The target is a DNA-binding transcriptional regulator from Bacillales with an XRE-family helix-turn-helix domain.

Target sequence: MKDNEKLTFGKLIGRLRRSKQLSQEELAYRSNIHTKTLSDIERDVYYPGVEIFVRIAKKLDISPIELFLLIKEKGILADMEKGTNDDHD

Starting antibody Fv, numbered sequentially along each chain (H: heavy, L: light, target residues unprefixed): VH: EVQLVESGGGLVQPGGSLRLSCATSGYSLTDYSIHWMRQAPGKGLEWVAGINPYDGETSHNQRFMDRFTISVDKSTSTAYMQMNSLRAEDTAVYYCARFRNSNLFSLGGPRPVWGQGTLVTVSS VL: DIQMTQSPSSLSASVGDRVTITCRASQDIVFSLNWYQQKPGKAPKLLIYYASILQSGVPSRFSGSGSGTDYTLTISSLQPEDFATYYCQQFIRKPWTFGQGTKVEIK

Folding the sequences together gives this model.
């Protein structure tokens, strides 16, 4: 069932966070970002910039390079090419 | 060349103690965690414990109830596992392996490199 | 703890057969799964990491797929050297846990 839904960057981040038993507040705090920023990222409102991407990956215990490899392998990178960090504005 | 070499296995009586060594070379020690796994004869694999050499943080499988403790000597690039109160059920080949250090930006990820193992036999 | 259940526990197949091994986690592991091959007397060898990414030097007949709790290792055309026991392992949360293993025998 859920395997048929499109996996997005935000959904991937949220699933990783929940599987590591972290709240949005906890991950945001550890990543030194506002909870709203993380919430917006997880809801696919916009993509993080490189610095925030690196911070989130490390606090999810994933190498940033391996997170990029995962998003490439799952087709998410192609979706990112269509959208930009400035979609929000 | 990345290498992990286990040693210190052998025959020990129930209730005894043994210290295993995992000598590492060919990579930056603090970029990776070191973990011990074991495999009883004819059985599957089981995670025992791990240590992050960067900050010294350890993790242990509670199944072993703190009978096994893990440490690392950075100056010799060697991890250790002290095994106490050994039982016949602890008879196994013990492997060390490196895994990604979660607190560092590295390419090491979940792509482990395993040693060849050292046999521990606990004979009653 | 996250329990990993492999099936089948063993199988026999002929050279050239397509072989499928499944691994089920007791909760979502978000692709955080390794597949290993182990031959008698040897350490486990990594085949696939993050559920689907082929380790360098591993033949392309090996592939991995799956999502959530259900994952699959496939050998598209079994070769004589593929006689081994195969394990899955989750790494999303400690304690890290392995499947019970699947022994693949060549007919």
């Amino acid at each position: 069932m859920k395997d048929n839904e499109k996996l997005t960057f935000g959904k991937l981040i949220g699933r990783l966070r929940r599987s590591k038993q972290l709240s949005q507040e906890e991950l945001a705090y550890r990543s030194n970002i506002h909870t709203k920023t993380l919430s917006d990222i997880e809801r696919d409102v916009y993509y993080p910039g490189v610095e925030i991407f690196v911070r989130i990956a490390k606090k999810l215990d994933i190498s940033p390079i391996e997170l990029f490899l995962l998003i490439k392998e799952k087709g998410i990178l192609a979706d990112m090419e269509k959208g930009t960090n400035d979609d929000h504005d | 060349e990345v290498q992990l070499v286990e040693s210190g296995g052998g025959l020990v009586q129930p209730g005894g103690s043994l210290r295993l060594s995992c000598a590492t070379s060919g990579y930056s020690l603090t970029d990776y965690s070191i973990h011990w796994m074991r495999q009883a004869p004819g059985k599957g694999l089981e995670w025992v414990a791990g240590i992050n050499p960067y900050d010294g943080e350890t993790s242990h499988n509670q199944r072993f109830m703190d009978r096994f403790t893990i440490s690392v000597d950075k100056s010799t690039s060697t991890a250790y596992m002290q095994m106490n109160s050994l039982r016949a059920e602890d008879t196994a080949v013990y492997y060390c392996a490196r895994f990604r250090n979660s607190n560092l930006f590295s390419l090491g990820g979940p792509r482990p490199v395993w040693g060849q193992g050292t046999l521990v036999t606990v004979s009653s | 703890d996250i329990q990993m259940t492999q099936s089948p526990s063993s199988l026999s197949a002929s050279v050239g057969d397509r072989v499928t091994i499944t691994c089920r986690a007791s909760q979502d592991i978000v692709f955080s799964l390794n597949w290993y091959q182990q031959k008698p007397g040897k350490a486990p060898k990594l085949l696939i990491y993050y559920a689907s990414i082929l380790q360098s030097g591993v033949p392309s007949r090996f592939s991995g797929s799956g999502s959530g709790t259900d994952y699959t290792l496939t050998i598209s055309s079994l070769q004589p050297e593929d006689f081994a026991t195969y394990y899955c392992q989750q790494f999303i949360r400690k304690p890290w846990t392995f499947g019970q293993g699947t022994k693949v025998e060549i007919k």

All structures and effects on binding described here come from computation, with none measured by experiment.

L:Asp28→Tyr, in CDR-L1, is predicted to be strongly deleterious. In the starting design, which serves as the first template, this aspartate forms a salt bridge with the target's Arg15 and a backbone hydrogen bond to Ser19. The variant cannot be placed reliably on the target. Tyrosine is bulky and uncharged, so the lost charge pairing is a likely cause, perhaps along with crowding.

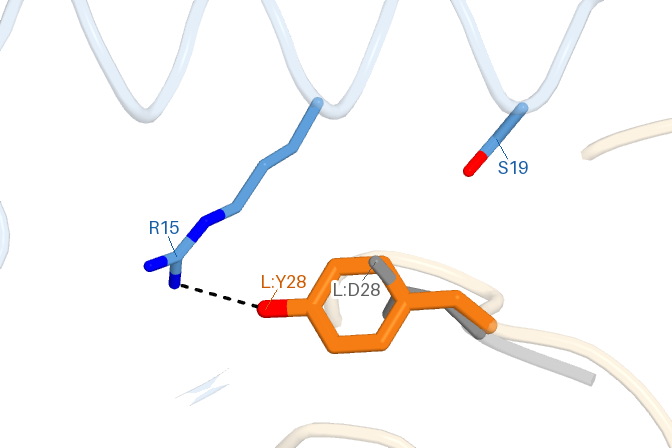
L:Asp28→Tyr beside Arg15 and Ser19, with the old side chain gray, the new one orange and target residues blue. Dashes in these pictures mark polar contacts in a single prediction; the text follows the consensus of the predictions, so the two can differ.

H:Ser102→Pro, in CDR-H3, is predicted to be neutral. Serine hydrogen-bonds to Asp61, in a target loop, and rests against it. Proline keeps the contact without the bond, while L:Ile53 loses touch with Leu69. The hydrogen bond appears dispensable, but the change brings no gain and is not kept.

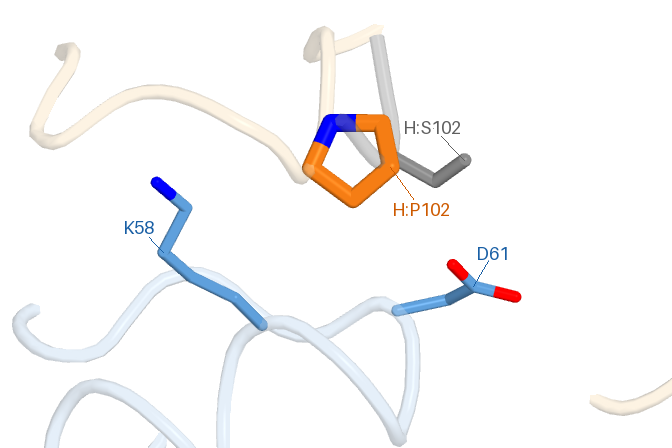
H:Ser102→Pro with the target's Lys58 and Asp61.

L:Arg93→Gln, in CDR-L3, leaves predicted binding about the same. Glutamine preserves the arginine's hydrogen bond to the Ser19 backbone but gives up its contact with Gln21, and H:Arg100 picks up a contact with Glu66. A neutral hydrogen-bond donor seems to serve as well here as a charged one. The template keeps arginine.

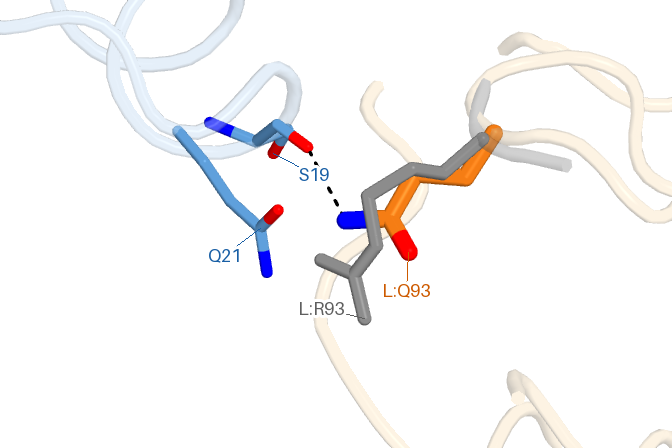
L:Arg93→Gln near Ser19 and Gln21.

With L:Tyr50→Asp, in CDR-L2, the variant is a far poorer predicted binder. The tyrosine lies across Ile62, Glu66 and Leu70, and with aspartate no dependable binding mode emerges. The change removes a broad aromatic surface and brings a negative charge close to Glu66, and either could be damaging.

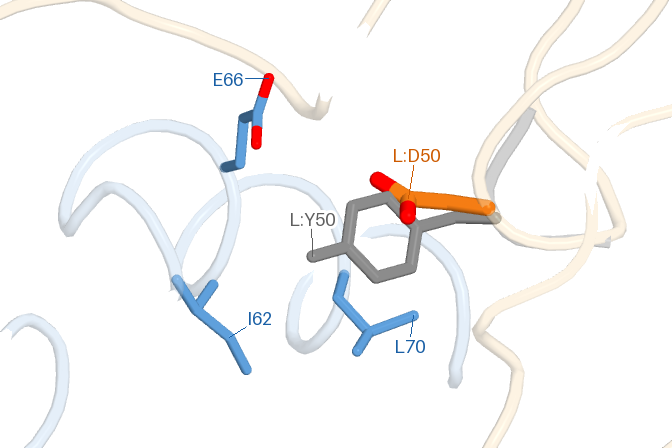
L:Tyr50→Asp laid onto the template's pose, with Ile62, Glu66 and Leu70.

Together, L:Val30→Ile and L:Phe31→Thr in CDR-L1 are predicted to be highly deleterious. In the template, the valine sits against Arg15 and Leu16, and the phenylalanine is surrounded by Leu7, Leu12, Leu70 and Lys74. The variant's position on the target is uncertain. A small, polar threonine would cover this leucine-rich patch poorly, although the effects of the two changes cannot be separated.

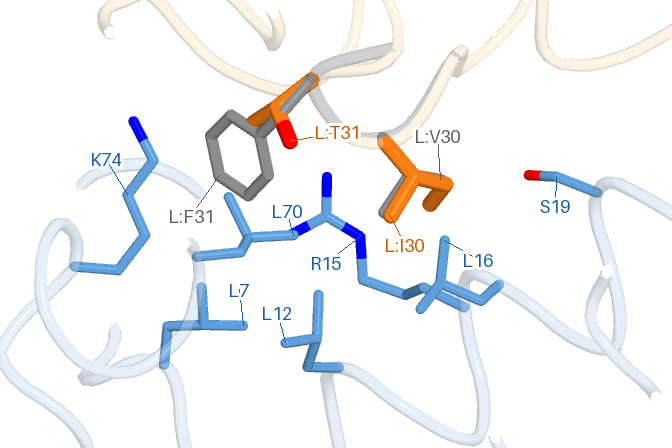
L:Val30→Ile and L:Phe31→Thr superimposed on the template's pose, among Leu7, Leu12, Arg15, Leu16, Leu70 and Lys74.

H:Ser102→His has a neutral predicted effect. Like serine, histidine contacts Asp61, now with a hydrogen bond to its backbone, and H:Leu104 gains a contact with Val54. Since serine, proline and histidine all fare alike, this position appears to ask little of its side chain. Serine stays.

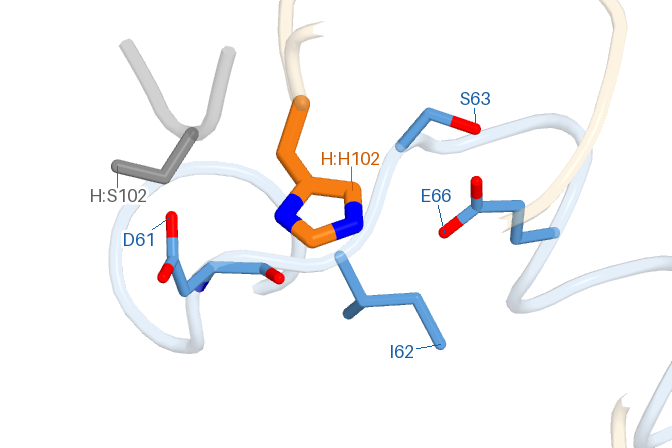
H:Ser102→His alongside Asp61, Ile62, Ser63 and Glu66.

H:Arg100→Val, in CDR-H3, is predicted to be beneficial. Arginine lies against Ile62 and Ser63 without forming a salt bridge. Valine contacts Glu66 instead, and H:Ser102 now reaches Ile62. Replacing a long, flexible side chain whose charge has no partner may let the loop settle more comfortably, even with acidic target residues nearby. This variant becomes the template.

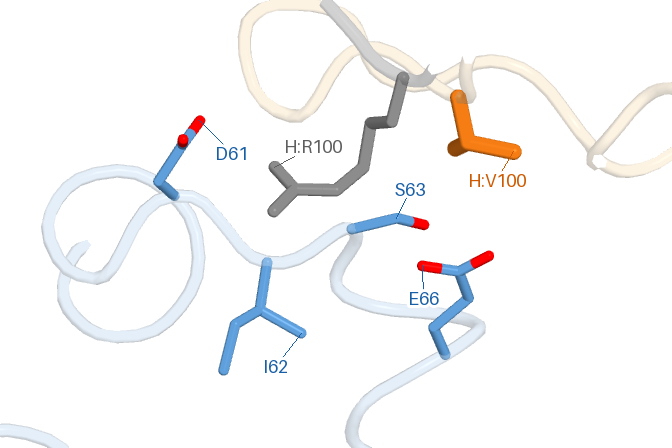
H:Arg100→Val near Asp61, Ile62, Ser63 and Glu66.

Combining L:Val30→Met with L:Ile92→Gln, in CDR-L3, gives a much poorer predicted binder. The valine meets Arg15 and Leu16, while the isoleucine rests on Ser19 and Lys20 of the same helix and makes a backbone hydrogen bond to Lys20. No trustworthy complex is obtained for the variant. Both changes swap a compact, branched side chain for a longer, flexible one that may fit the helix less snugly, but either could be responsible.

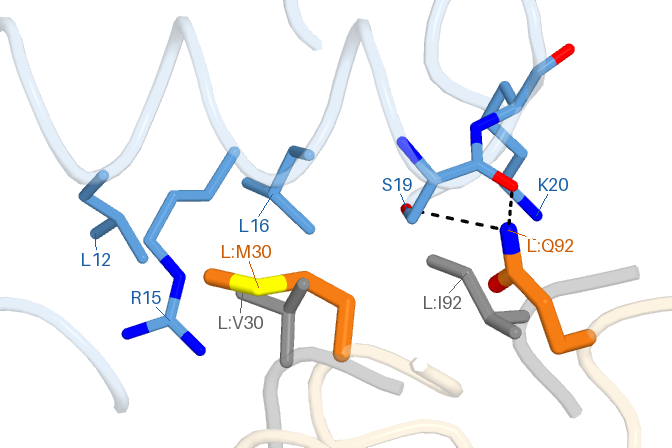
L:Val30→Met and L:Ile92→Gln with Leu12, Arg15, Leu16, Ser19 and Lys20.

The variant carrying H:Pro110→Leu, in CDR-H3, is a better predicted binder. Proline touches Glu66 in the starting design but has no consistent contact in the current template. Leucine reaches Ile65, Glu66 and Leu69, while H:Phe105 loses a contact with Val54. The gain probably comes from covering the nonpolar side chains of Ile65 and Leu69 on this helix. The change joins H:Val100 in the template.

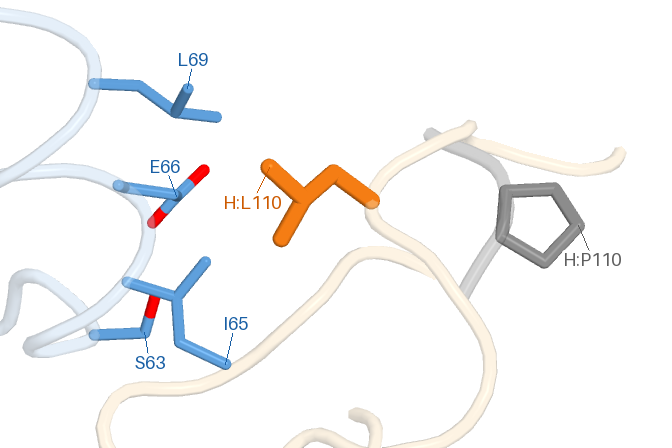
H:Pro110→Leu with Ser63, Ile65, Glu66 and Leu69, the old binder laid onto the new pose.

H:Ser102→Pro, made this time in the updated template, is predicted to be neutral. Proline retains the serine's contacts with Asp61 and Ile62 and drops the hydrogen bond to Asp61. That bond thus seems to matter little in either background, and the template is unchanged.

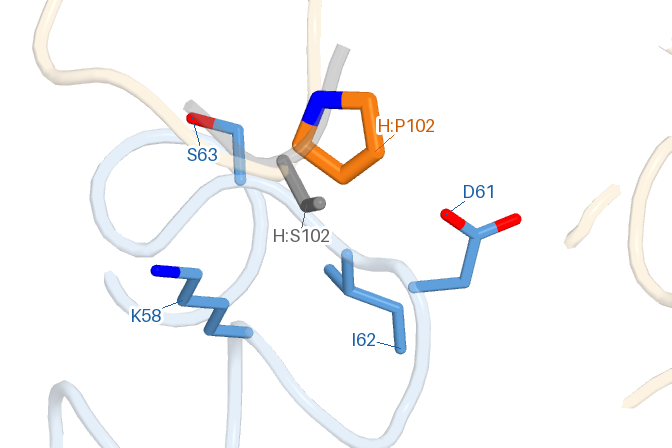
H:Ser102→Pro near Lys58, Asp61, Ile62 and Ser63.

For H:Ser106→Tyr, in CDR-H3, the predicted effect is neutral. Serine only grazes Ile65, and the much larger tyrosine does no more. Elsewhere, H:Phe105 regains Val54, while H:Ser102 loses Ile62 and H:Leu110 loses Glu66. The ring apparently finds no additional surface to cover, and it is not adopted.

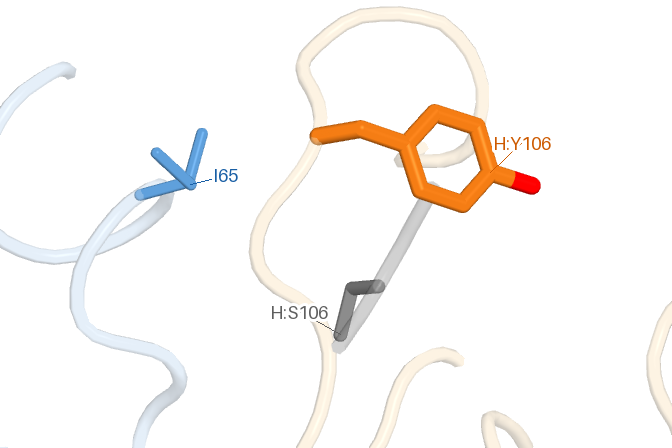
H:Ser106→Tyr beside Ile65, the old binder overlaid on the new pose.

The paired CDR-H3 changes H:Leu104→Ala and H:Leu107→Phe are predicted to be beneficial. At H:104, leucine brushes Pro64, and alanine lightly touches Ser63, Pro64 and Ile65. At H:107, neither the template's leucine nor the new phenylalanine stays in contact with the target. These contacts do not explain the gain. An effect on loop shape is possible, but neither change can be credited alone. Both enter the template.

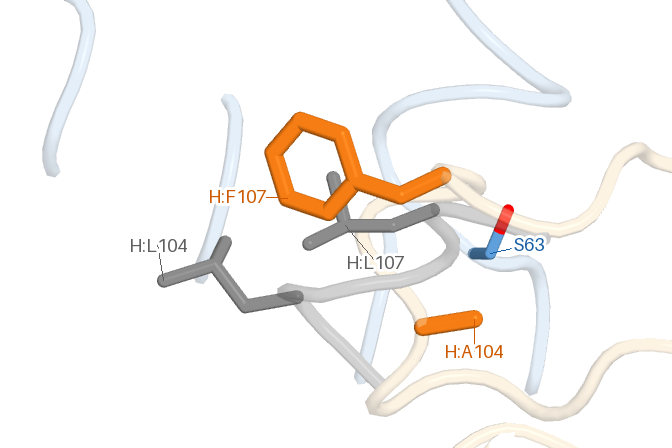
H:Leu104→Ala and H:Leu107→Phe with Ser63, the old binder laid onto the new pose.

H:Thr58→Lys, in CDR-H2, makes essentially no difference to predicted binding. Neither residue engages the target, so the added positive charge presumably has nothing there to pair with. The template retains threonine.

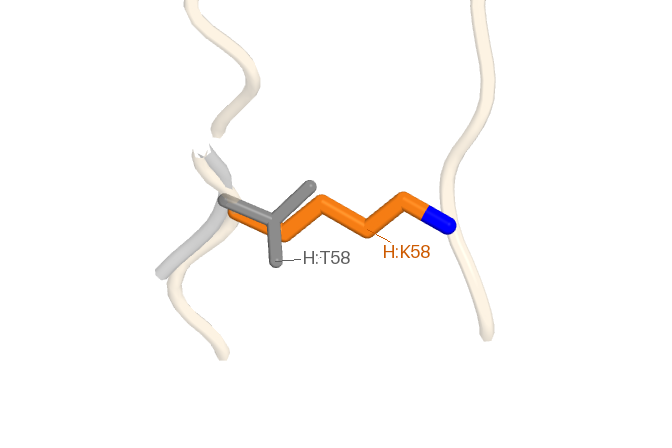
H:Thr58→Lys, with no target residue close enough to be drawn.

H:Phe105→Glu, in CDR-H3, is predicted to be neutral. The phenylalanine contacts Lys58 and Pro64 in the starting design, but in this template it only skims Ile65. Glutamate makes no lasting contact, and L:Tyr49 gains a hydrogen bond to Glu66. Tolerance of so drastic a swap suggests that the ring now contributes little. The change is not carried forward.

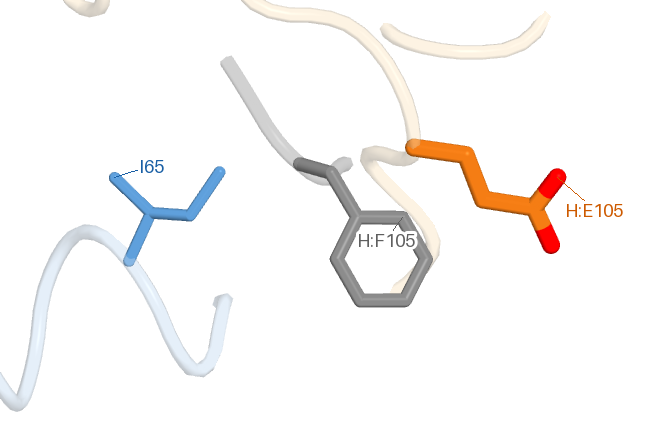
H:Phe105→Glu near Ile65.

L:Phe31→Arg yields a far poorer predicted binder. The template's phenylalanine nestles against Leu7, Leu70 and Lys74, whereas the variant has no well-defined placement. Arginine would put a positive charge among leucines and next to a lysine. This single change shows the position to be sensitive in its own right and, like the earlier variant containing threonine, is consistent with a need for a large nonpolar side chain.

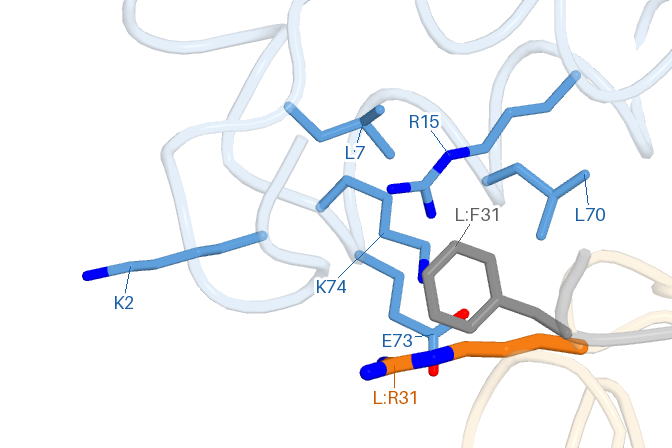
L:Phe31→Arg among Lys2, Leu7, Arg15, Leu70, Glu73 and Lys74.

L:Tyr50→Arg together with L:Ile92→Tyr is predicted to be strongly deleterious. In this template, L:Tyr50 hydrogen-bonds to Glu66 and lies against both it and Leu70, while L:Ile92 keeps its contacts with Ser19 and Lys20. The variant cannot be docked with any certainty. Arginine might pair with Glu66 but lacks the aromatic ring, and tyrosine may be too bulky at L:92. How the loss divides between them is unknown.

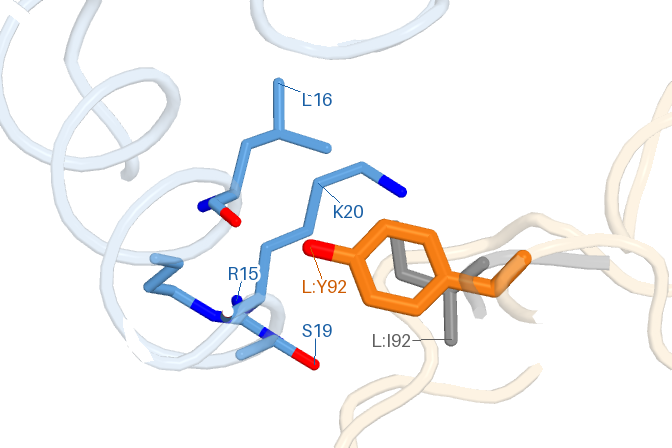
L:Ile92→Tyr with Arg15, Leu16, Ser19 and Lys20.

H:Ser106→Val is neutral in the prediction. Valine, like serine and tyrosine, makes only glancing contact with Ile65. Elsewhere, H:Val100 gains Ser63, H:Phe105 gains Val54 and H:Phe107 gains Ile65, while L:Tyr50 loses its hydrogen bond to Glu66. These shifts bring no net benefit, which again suggests that H:106 is peripheral. Serine remains.

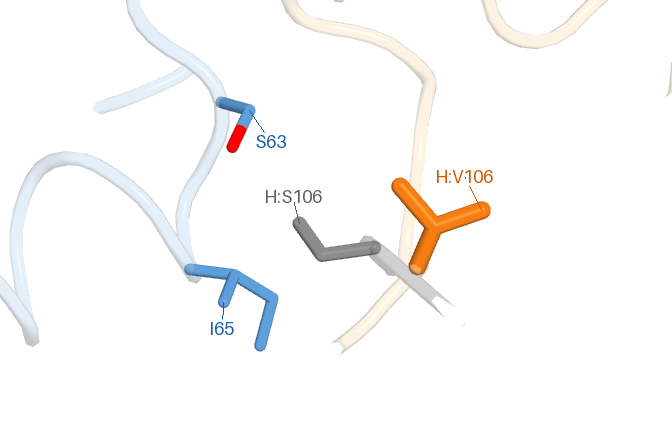
H:Ser106→Val near Ser63 and Ile65.

With L:Tyr50→Val, the variant is a much poorer predicted binder. Valine makes only faint contact with Glu66 and Leu70 and cannot form the tyrosine's hydrogen bond, and H:Val100 also loses Glu66. Nonpolar character alone is evidently not enough. Taken with the aspartate and arginine variants, this points to the size and flat shape of the ring. The hydrogen bond is probably secondary, since the H:Ser106→Val variant loses it at no apparent cost.

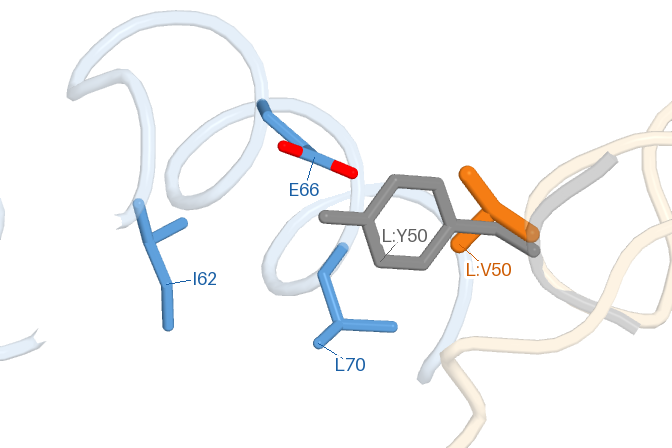
L:Tyr50→Val with Ile62, Glu66 and Leu70.

The best design carries H:Arg100→Val, H:Leu104→Ala, H:Leu107→Phe and H:Pro110→Leu, all in CDR-H3, with the light chain unchanged. It is a far better predicted binder than the starting design, and its interface is modelled with confidence.

Its sequence is: VH: EVQLVESGGGLVQPGGSLRLSCATSGYSLTDYSIHWMRQAPGKGLEWVAGINPYDGETSHNQRFMDRFTISVDKSTSTAYMQMNSLRAEDTAVYYCARFVNSNAFSFGGLRPVWGQGTLVTVSS VL: DIQMTQSPSSLSASVGDRVTITCRASQDIVFSLNWYQQKPGKAPKLLIYYASILQSGVPSRFSGSGSGTDYTLTISSLQPEDFATYYCQQFIRKPWTFGQGTKVEIK

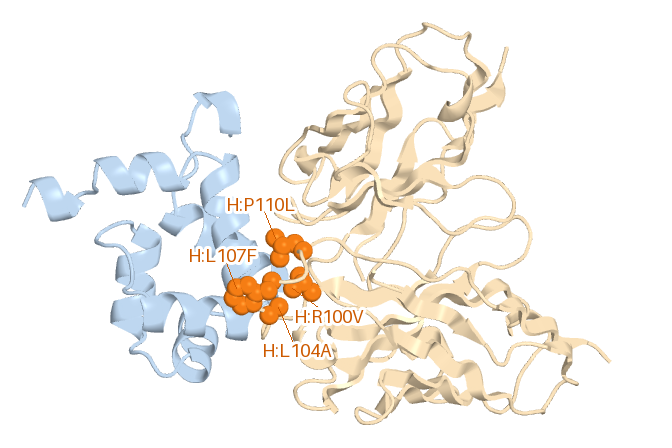
The whole final complex, with the target pale blue, the binder pale orange and the side chains that differ from the start as orange spheres.

For this target, the predictions favor an interface anchored by the light chain. Its clearest requirements are an acidic side chain at L:28 to pair with Arg15, a large nonpolar ring at L:31 against Leu7, Leu70 and Lys74, and a tyrosine at L:50 across Glu66 and Leu70. The compact, branched L:Val30 and L:Ile92 along the helix from Arg15 to Lys20 are also worth keeping, though they are only ever changed in pairs. L:Ile53 covers Leu69 and Glu73 but is untested, and L:93 accepts either arginine or glutamine as a donor to the Ser19 backbone.

In CDR-H3, the predictions favor a small nonpolar residue at H:100 beside Glu66, a leucine at H:110 reaching Ile65 and Leu69, and H:Ala104 with H:Phe107 as a pair. H:58, H:102, H:105 and H:106 tolerate the changes tried but gain nothing from them. What the predictions argue against is trading the charge at L:28 for bulk, replacing the rings at L:31 and L:50 with small or charged side chains, and keeping a long, unpaired arginine at H:100.